Designing a nanobody against a bacterial archease

Archease is a small protein known for assisting the RNA ligase RtcB. The target here is a bacterial version, possibly just one domain of it.

Target sequence: MAGGFELLDHTADVGIRAWGGDAREAFAQAALGLAELMGVRASGPGEVRRIRLEGEDPADLLVGFLNELLYLHETELAGFVRVEVEEVSDRALEAEVELAPLRGPGGGVAVKAATYHQVAVERRPDGAVEVRVYVDV

The binder is a nanobody, numbered sequentially along its chain rather than by an antibody scheme.

Starting sequence: EVQLVESGGGLVQAGGSLRLSCVASGITISGRMMAWYRQPPGNERDWVATILFEFTKYADSVKGRFTVSRDNAKNTLYLQMNSLEPEDTATYYCWDYSDQIWGQGTLVTVSS

Structure prediction before any mutation:
């Protein structure tokens, strides 16, 4: 199943639903959904950064991952060229993110944080993974 | 396949108003982040406004004068432009963040 994401409307929040053939792809698609929502997808070439996180379970890893991306965006004033998730275990995540300077105003939504509200990481019967996460705007 | 078609541009006097339309086909806009950009003559495209669900955001240069909206039943994005100034002269484009596609643009000329 080809990976993808879609944005979700929820009362006072915005959500991201993402999917892929495994958890690595689903998490990468969720990250691209966040970058789209913030209007900070960028074109390369950029500088590669490695991210390693620990968490209690895959849902915790997802929230932590998205919040790390928000942190990098805010502190580096950078857009995301590419996101590749290399590993997602039950308690650890490793990823590479290619960052490039933002060009122009962006035009996206101001995201405060990824939240644990209704966060989900689900395995489909065909082995594909679907995730949902809501962000505070 | 996926197409965005802008219309409603034209010549208007300073202080006047125009409403631009962007009709989408091949996609449903209701769940998508959409934007208006403009390209002044001899310049690069500048971001104007963004809409997602109920959230809207505007460039500082157009705040209070322009309003982005949509009609989901008509699959159409709108840009209401009031109190137009000569500096608003540009080709206006709609943009779909998901498929990363542009429309062909509609020219707005604001005369003194």
């Amino acid at each position: 199943m080809a990976g993808g994401f879609e944005l979700l409307d929820h009362t006072a929040d915005v959500g991201i639903r993402a999917w892929g053939g495994d958890a690595r792809e689903a998490f990468a698609q969720a990250a691209l959904g966040l970058a789209e929502l913030m209007g900070v997808r960028a074109s390369g070439p950029g500088e590669v950064r490695r991210i390693r996180l620990e968490g209690e379970d895959p849902a915790d890893l997802l929230v932590g991952f998205l919040n790390e991306l928000l942190y990098l965006h805010e502190t580096e004033l950078a857009g995301f060229v590419r996101v590749e998730v290399e590993e997602v275990s039950d308690r650890a995540l490793e990823a590479e993110v290619e960052l490039a300077p933002l060009r122009g105003p962006g035009g996206g939504v101001a995201v405060k944080a990824a939240t644990y509200h209704q966060v989900a990481v689900e395995r489909r019967p065909d082995g594909a993974v679907e995730v949902r996460v809501y962000v505070d705007v | 396949e996926v197409q965005l078609v802008e219309s409603g541009g034209g010549l208007v006097q300073a202080g006047g108003s125009l409403r631009l339309s962007c009709v989408a086909s091949g996609i449903t806009i209701s769940g998508r982040m959409m934007a208006w950009y403009r390209q002044p003559p001899g310049n690069e495209r500048d971001w104007v406004a963004t809409i997602l669900f109920e959230f809207t955001k505007y460039a500082d240069s157009v705040k209070g004068r322009f309003t982005v909206s949509r009609d989901n039943a008509k699959n159409t994005l709108y840009l209401q432009m009031n109190s137009l100034e000569p500096e608003d002269t540009a080709t206006y484009y709609c943009w779909d963040y998901s498929d990363q596609i542009w429309g062909q643009g509609t020219l707005v000329t604001v005369s003194s």

The site on the target includes strand residues Leu7 to His10 and Val14, helix residues Glu36 and Leu37, and a glycine-rich loop from Pro105 to Ala110. The binder's CDR2 lies against the strands, CDR1 meets the helix, and CDR3 reaches both helix and loop.

All structures and changes in binding described here are computed, not measured. Each candidate is compared with the parent sequence, the best design up to that point.

The first candidate changes tyrosine 97 to leucine in CDR3 and is seemingly a weaker binder when modelled with the target. Tyr97 hydrogen bonds to the backbone of the target's Gly106. Leucine has neither the hydroxyl nor the flat ring, and the complex is too uncertain to show which matters.

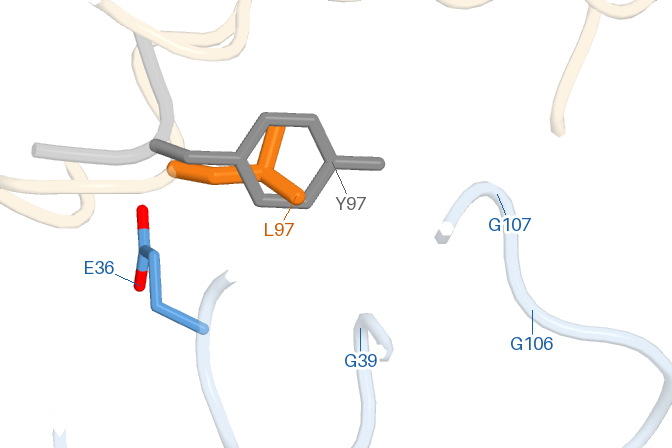
Tyrosine 97 to leucine near Gly106 and Gly107, with the old side chain gray, the new one orange and target residues blue. In every panel, a dashed line is a polar contact in that particular model; some don't hold up in repeat predictions, and the text doesn't count them.

Next door, the serine 98 to asparagine variant loses predicted affinity. Ser98 hydrogen bonds to the target's Glu36. Asparagine can also donate hydrogen bonds, but its longer side chain may fit poorly. No reliable binding arrangement emerges to check this.

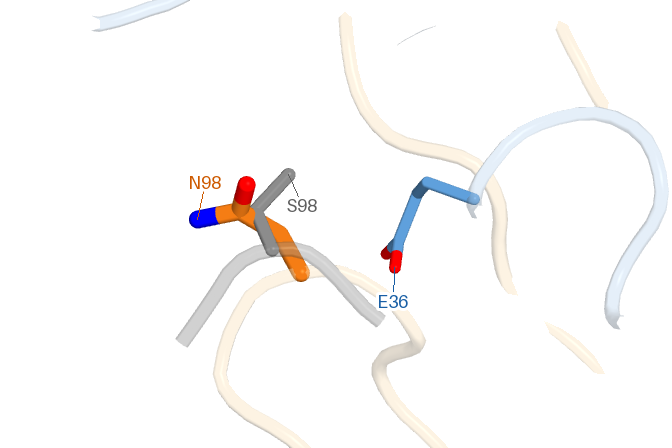
Serine 98 to asparagine beside the target's Glu36.

With tyrosine 97 to histidine in place, computed binding falls. Histidine retains a ring, though a smaller, more polar one that may not reach the target's Gly106 as tyrosine does. Its contacts remain unresolved.

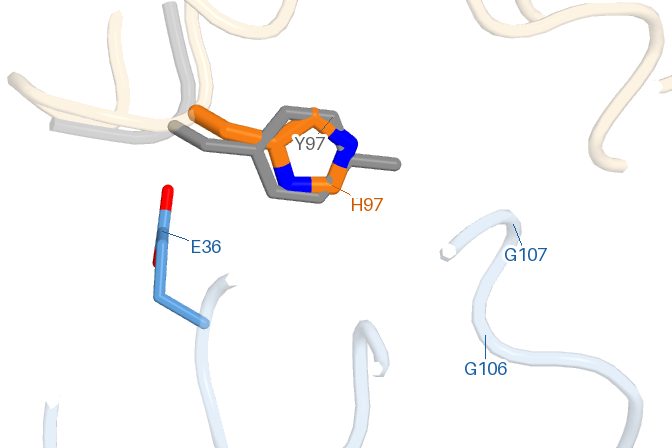
Tyrosine 97 to histidine near the target's Glu36, Gly106 and Gly107.

In CDR2, leucine 52 to proline gives a seemingly weaker binder. Leu52 rests against the target's Leu7 and Val14. Proline probably shrinks that hydrophobic contact and constrains the backbone, although the model cannot place this variant with confidence.

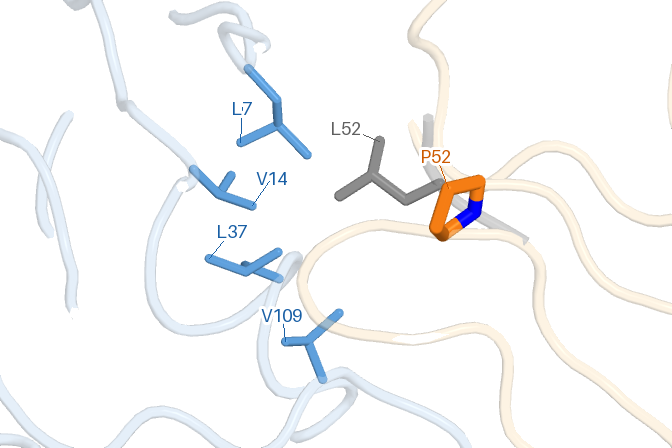
Leucine 52 to proline, overlaid on the parent's pose, near the target's Leu7 and Val14.

The phenylalanine 53 to lysine variant, also in CDR2, loses modelled affinity. Phe53 lies across the target's Leu7, Leu8, Asp9 and Val14. Lysine could in principle pair with Asp9, but it brings charge to a largely hydrophobic patch, and no dependable complex is found.

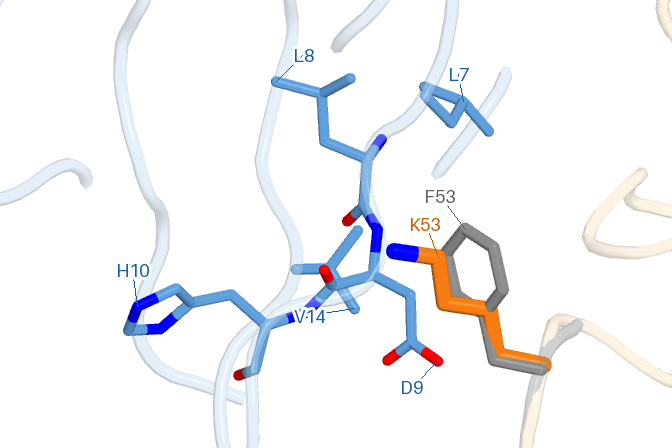
Phenylalanine 53 to lysine, overlaid on the parent's pose, near the target's Leu7 to His10.

With phenylalanine 53 to leucine, predicted binding falls. Leucine preserves the hydrophobic character of the ring that covers the target's strand, so that property alone appears insufficient. The new contacts are uncertain.

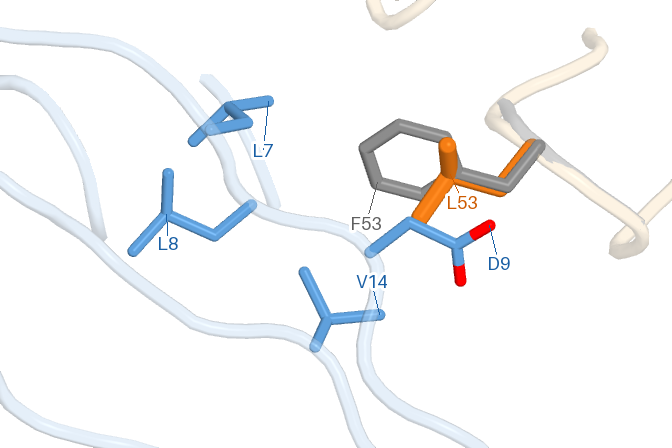
Phenylalanine 53 to leucine, overlaid on the parent's pose, near the target's Leu7, Asp9 and Val14.

Changing threonine 50 to histidine in CDR2 yields a weaker binder in the model. Thr50 sits against the target's Gly107 and hydrogen bonds to its backbone. A ring may be too bulky for such a close approach, an inference made without a trustworthy structure.

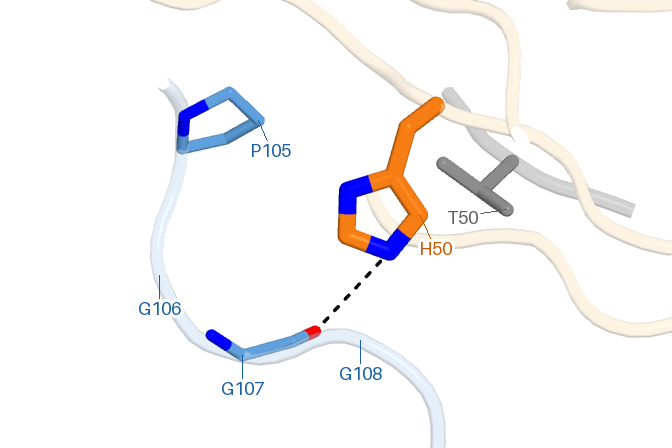
Threonine 50 to histidine beside the target's Pro105 to Gly108.

The phenylalanine 53 to asparagine variant is expected to lose affinity. A small polar amide probably cannot replace the ring's packing on the target's Leu7 and Val14, and the prediction settles on no clear alternative.

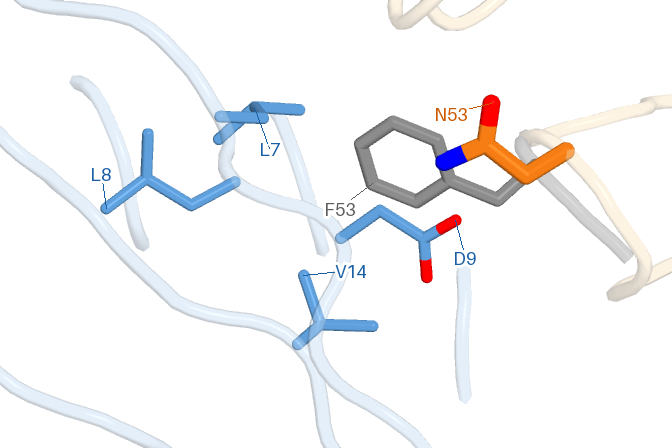
Phenylalanine 53 to asparagine, overlaid on the parent's pose, near the target's Leu7, Asp9 and Val14.

With phenylalanine 53 to valine in place, predicted binding rises. Val53 gives up the contacts with the target's Leu7, Leu8 and Val14, but still touches Asp9 and now hydrogen bonds to it through its own backbone. The backbones of the binder's Glu54 and Phe55 also bond to Asp9, and Leu52 packs against it.

Valine is compact and branches close to the backbone, which may let CDR2 settle around the aspartate in a way that lysine, leucine and asparagine do not. This candidate becomes the parent sequence.

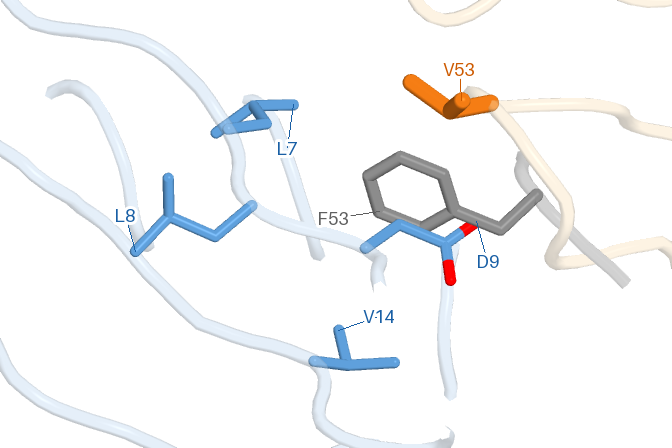
Phenylalanine 53 to valine near the target's Leu7, Leu8, Asp9 and Val14.

The tyrosine 97 to phenylalanine variant is seemingly a much stronger binder. In the current parent, Tyr97 packs against the target's Gly39 and Gly107 and hydrogen bonds to the backbone of Gly106 and Gly107. Phe97 loses those bonds, keeps the packing and extends it to Gly108. Elsewhere, the binder's Ser98 loses its bond to Glu36, and its Glu54 comes close to the like-charged Asp9.

Glycines leave their backbone exposed for a flat ring to lie on. Since leucine and histidine fared worse in the earlier parent, the six-membered ring seems to matter more than hydrogen bonding. The mutation is carried forward.

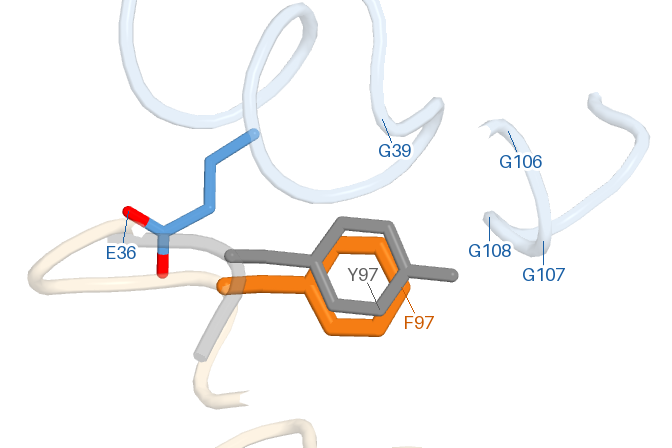
Tyrosine 97 to phenylalanine near the target's Gly39 and Gly106 to Gly108.

The serine 98 to tryptophan variant loses a great deal of predicted affinity. Ser98 now only grazes the target's Glu36 and Arg41. Trp98 presses against both and against Phe5, adding backbone hydrogen bonds to Glu36 and Arg41, while the binder's Glu54 moves away from Asp9. These changes look favorable and do not explain the loss.

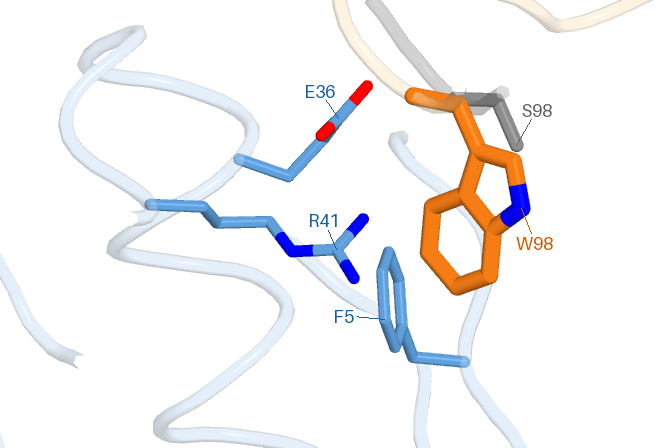
Serine 98 to tryptophan near the target's Phe5, Glu36 and Arg41.

With leucine 52 to phenylalanine, computed binding falls sharply. Leu52 touches the target's Leu7 and Asp9, and the ring adds Leu8 and Val14. The binder's Met33 also reaches Leu7, and Ser98 regains its bond to Glu36. However, Val53 loses its backbone bond to Asp9, suggesting that the extra bulk disturbs how CDR2 holds the aspartate.

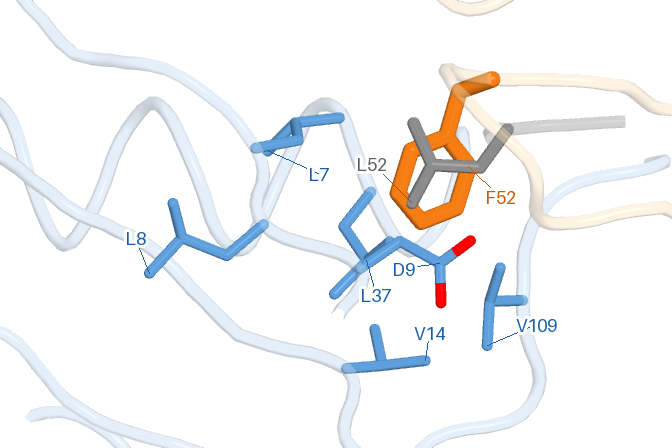
Leucine 52 to phenylalanine near the target's Leu7, Leu8, Asp9 and Val14.

In CDR1, glycine 31 to tryptophan makes a seemingly weaker binder. Neither residue has any consistent contact with the target, so the interface offers no explanation. The loop may depend on glycine's flexibility.

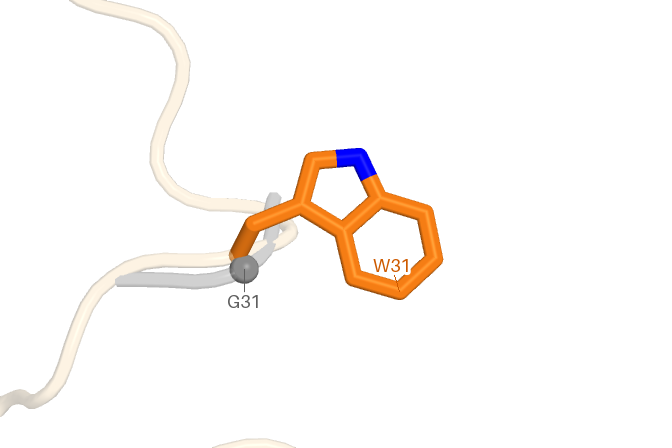
Glycine 31 to tryptophan, with no target residue close enough to draw.

The methionine 33 to leucine variant, also in CDR1, gains predicted affinity. Both side chains pack against the target's Leu37, so the contacts alone do not account for the difference. Leucine is less flexible and may fit this hydrophobic spot more snugly. This becomes the new parent sequence.

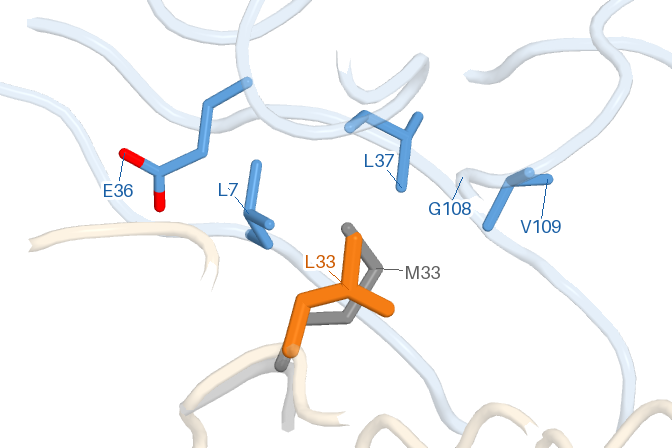
Methionine 33 to leucine near the target's Leu7, Glu36 and Leu37.

With phenylalanine 55 to histidine in CDR2, modelled binding falls. Phe55 nestles among the target's Val14, Val109 and Val137. His55 keeps the backbone bond to Asp9, but of the valines it touches only Val109. A smaller, polar ring probably fills this greasy patch less well.

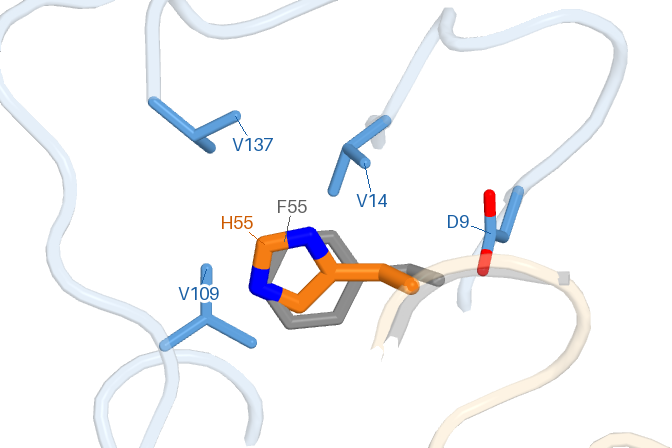
Phenylalanine 55 to histidine near the target's Asp9, Val14, Val109 and Val137.

Changing leucine 33 to asparagine gives a far weaker binder in the prediction. Packing on the target's Leu37 gives way to hydrogen bonds with the backbone of Glu36 and Leu37. The binder's Trp47 also gains a bond to the Gly107 backbone, and its Glu54 moves away from Asp9. The new bonds apparently cannot repay the lost hydrophobic contact and the cost of stripping water from an amide.

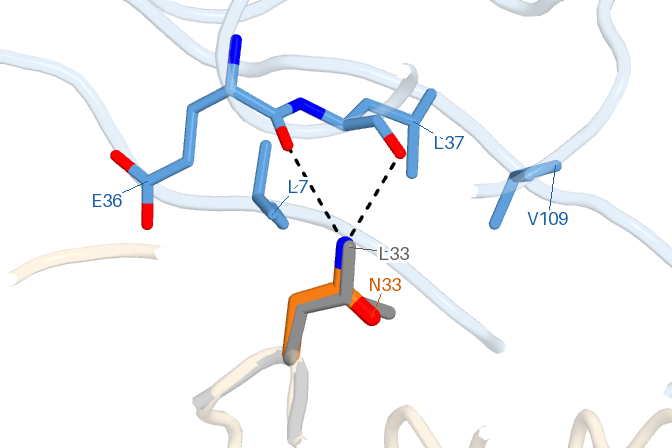
Leucine 33 to asparagine near the target's Glu36 and Leu37.

The leucine 52 to aspartate variant loses much of its computed affinity. It replaces a hydrophobic contact with the target's Leu7 and Asp9 with a negative charge that Asp9 would likely repel. The model finds no convincing way to dock it.

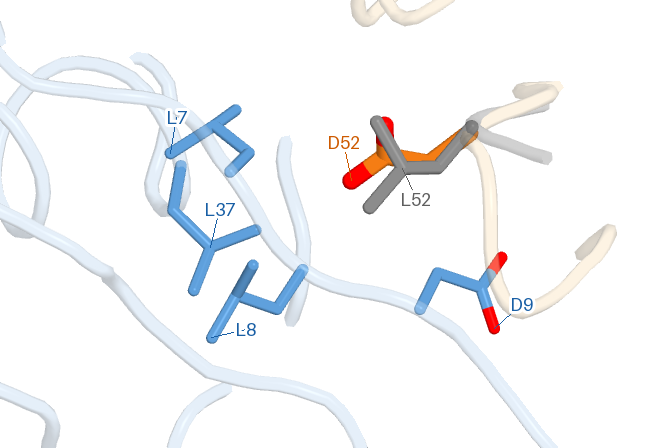
Leucine 52 to aspartate, overlaid on the parent's pose, near the target's Leu7 and Asp9.

With leucine 52 to phenylalanine, now in the parent carrying Leu33, predicted binding again falls steeply. This time the complex is too uncertain to show what replaces leucine's contacts with the target's Leu7 and Asp9, but the result is consistent with limited room here.

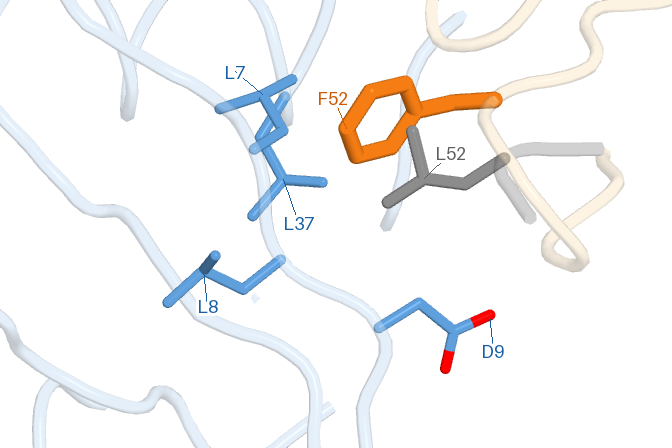
Leucine 52 to phenylalanine in the Leu33 parent, near the target's Leu7, Asp9 and Leu37.

The best design combines phenylalanine 53 to valine, tyrosine 97 to phenylalanine and methionine 33 to leucine. It is predicted to bind far better than the starting sequence, with a confidently modelled interface.

Final sequence: EVQLVESGGGLVQAGGSLRLSCVASGITISGRLMAWYRQPPGNERDWVATILVEFTKYADSVKGRFTVSRDNAKNTLYLQMNSLEPEDTATYYCWDFSDQIWGQGTLVTVSS

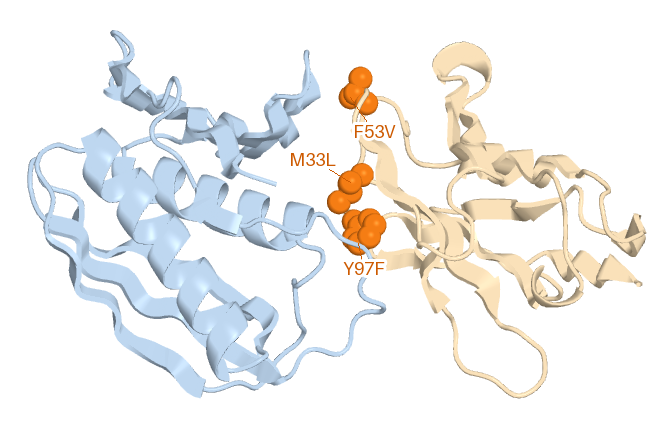
The final complex, with the target pale blue, the binder pale orange and the side chains that differ from the start as orange spheres.

Along the target's strands, the predictions favor a CDR2 that holds Asp9 through the backbone of positions 53 to 55, with compact valine at 53. They favor leucine at 52 against the target's Leu7, and phenylalanine at 55 against its Val14, Val109 and Val137. The binder's Glu54 bonds to the backbone of the target's Thr11, and its closeness to Asp9 appears tolerated.

On the helix, the target's Leu37 is best matched by a hydrophobic partner, with leucine preferred at binder position 33. The glycine-rich surface suits the flat, nonpolar ring of the binder's Phe97, with small Thr50 bonding to the Gly107 backbone. The framework residues Tyr37, Trp47 and Trp102 also line this loop, though none was varied.

The predictions argue against polar replacements at 33 and 55, against proline, aspartate or phenylalanine at 52, and against the larger side chains tried at 31, 50 and 98. On this surface, a close fit appears to count for more than extra contacts or hydrogen bonds.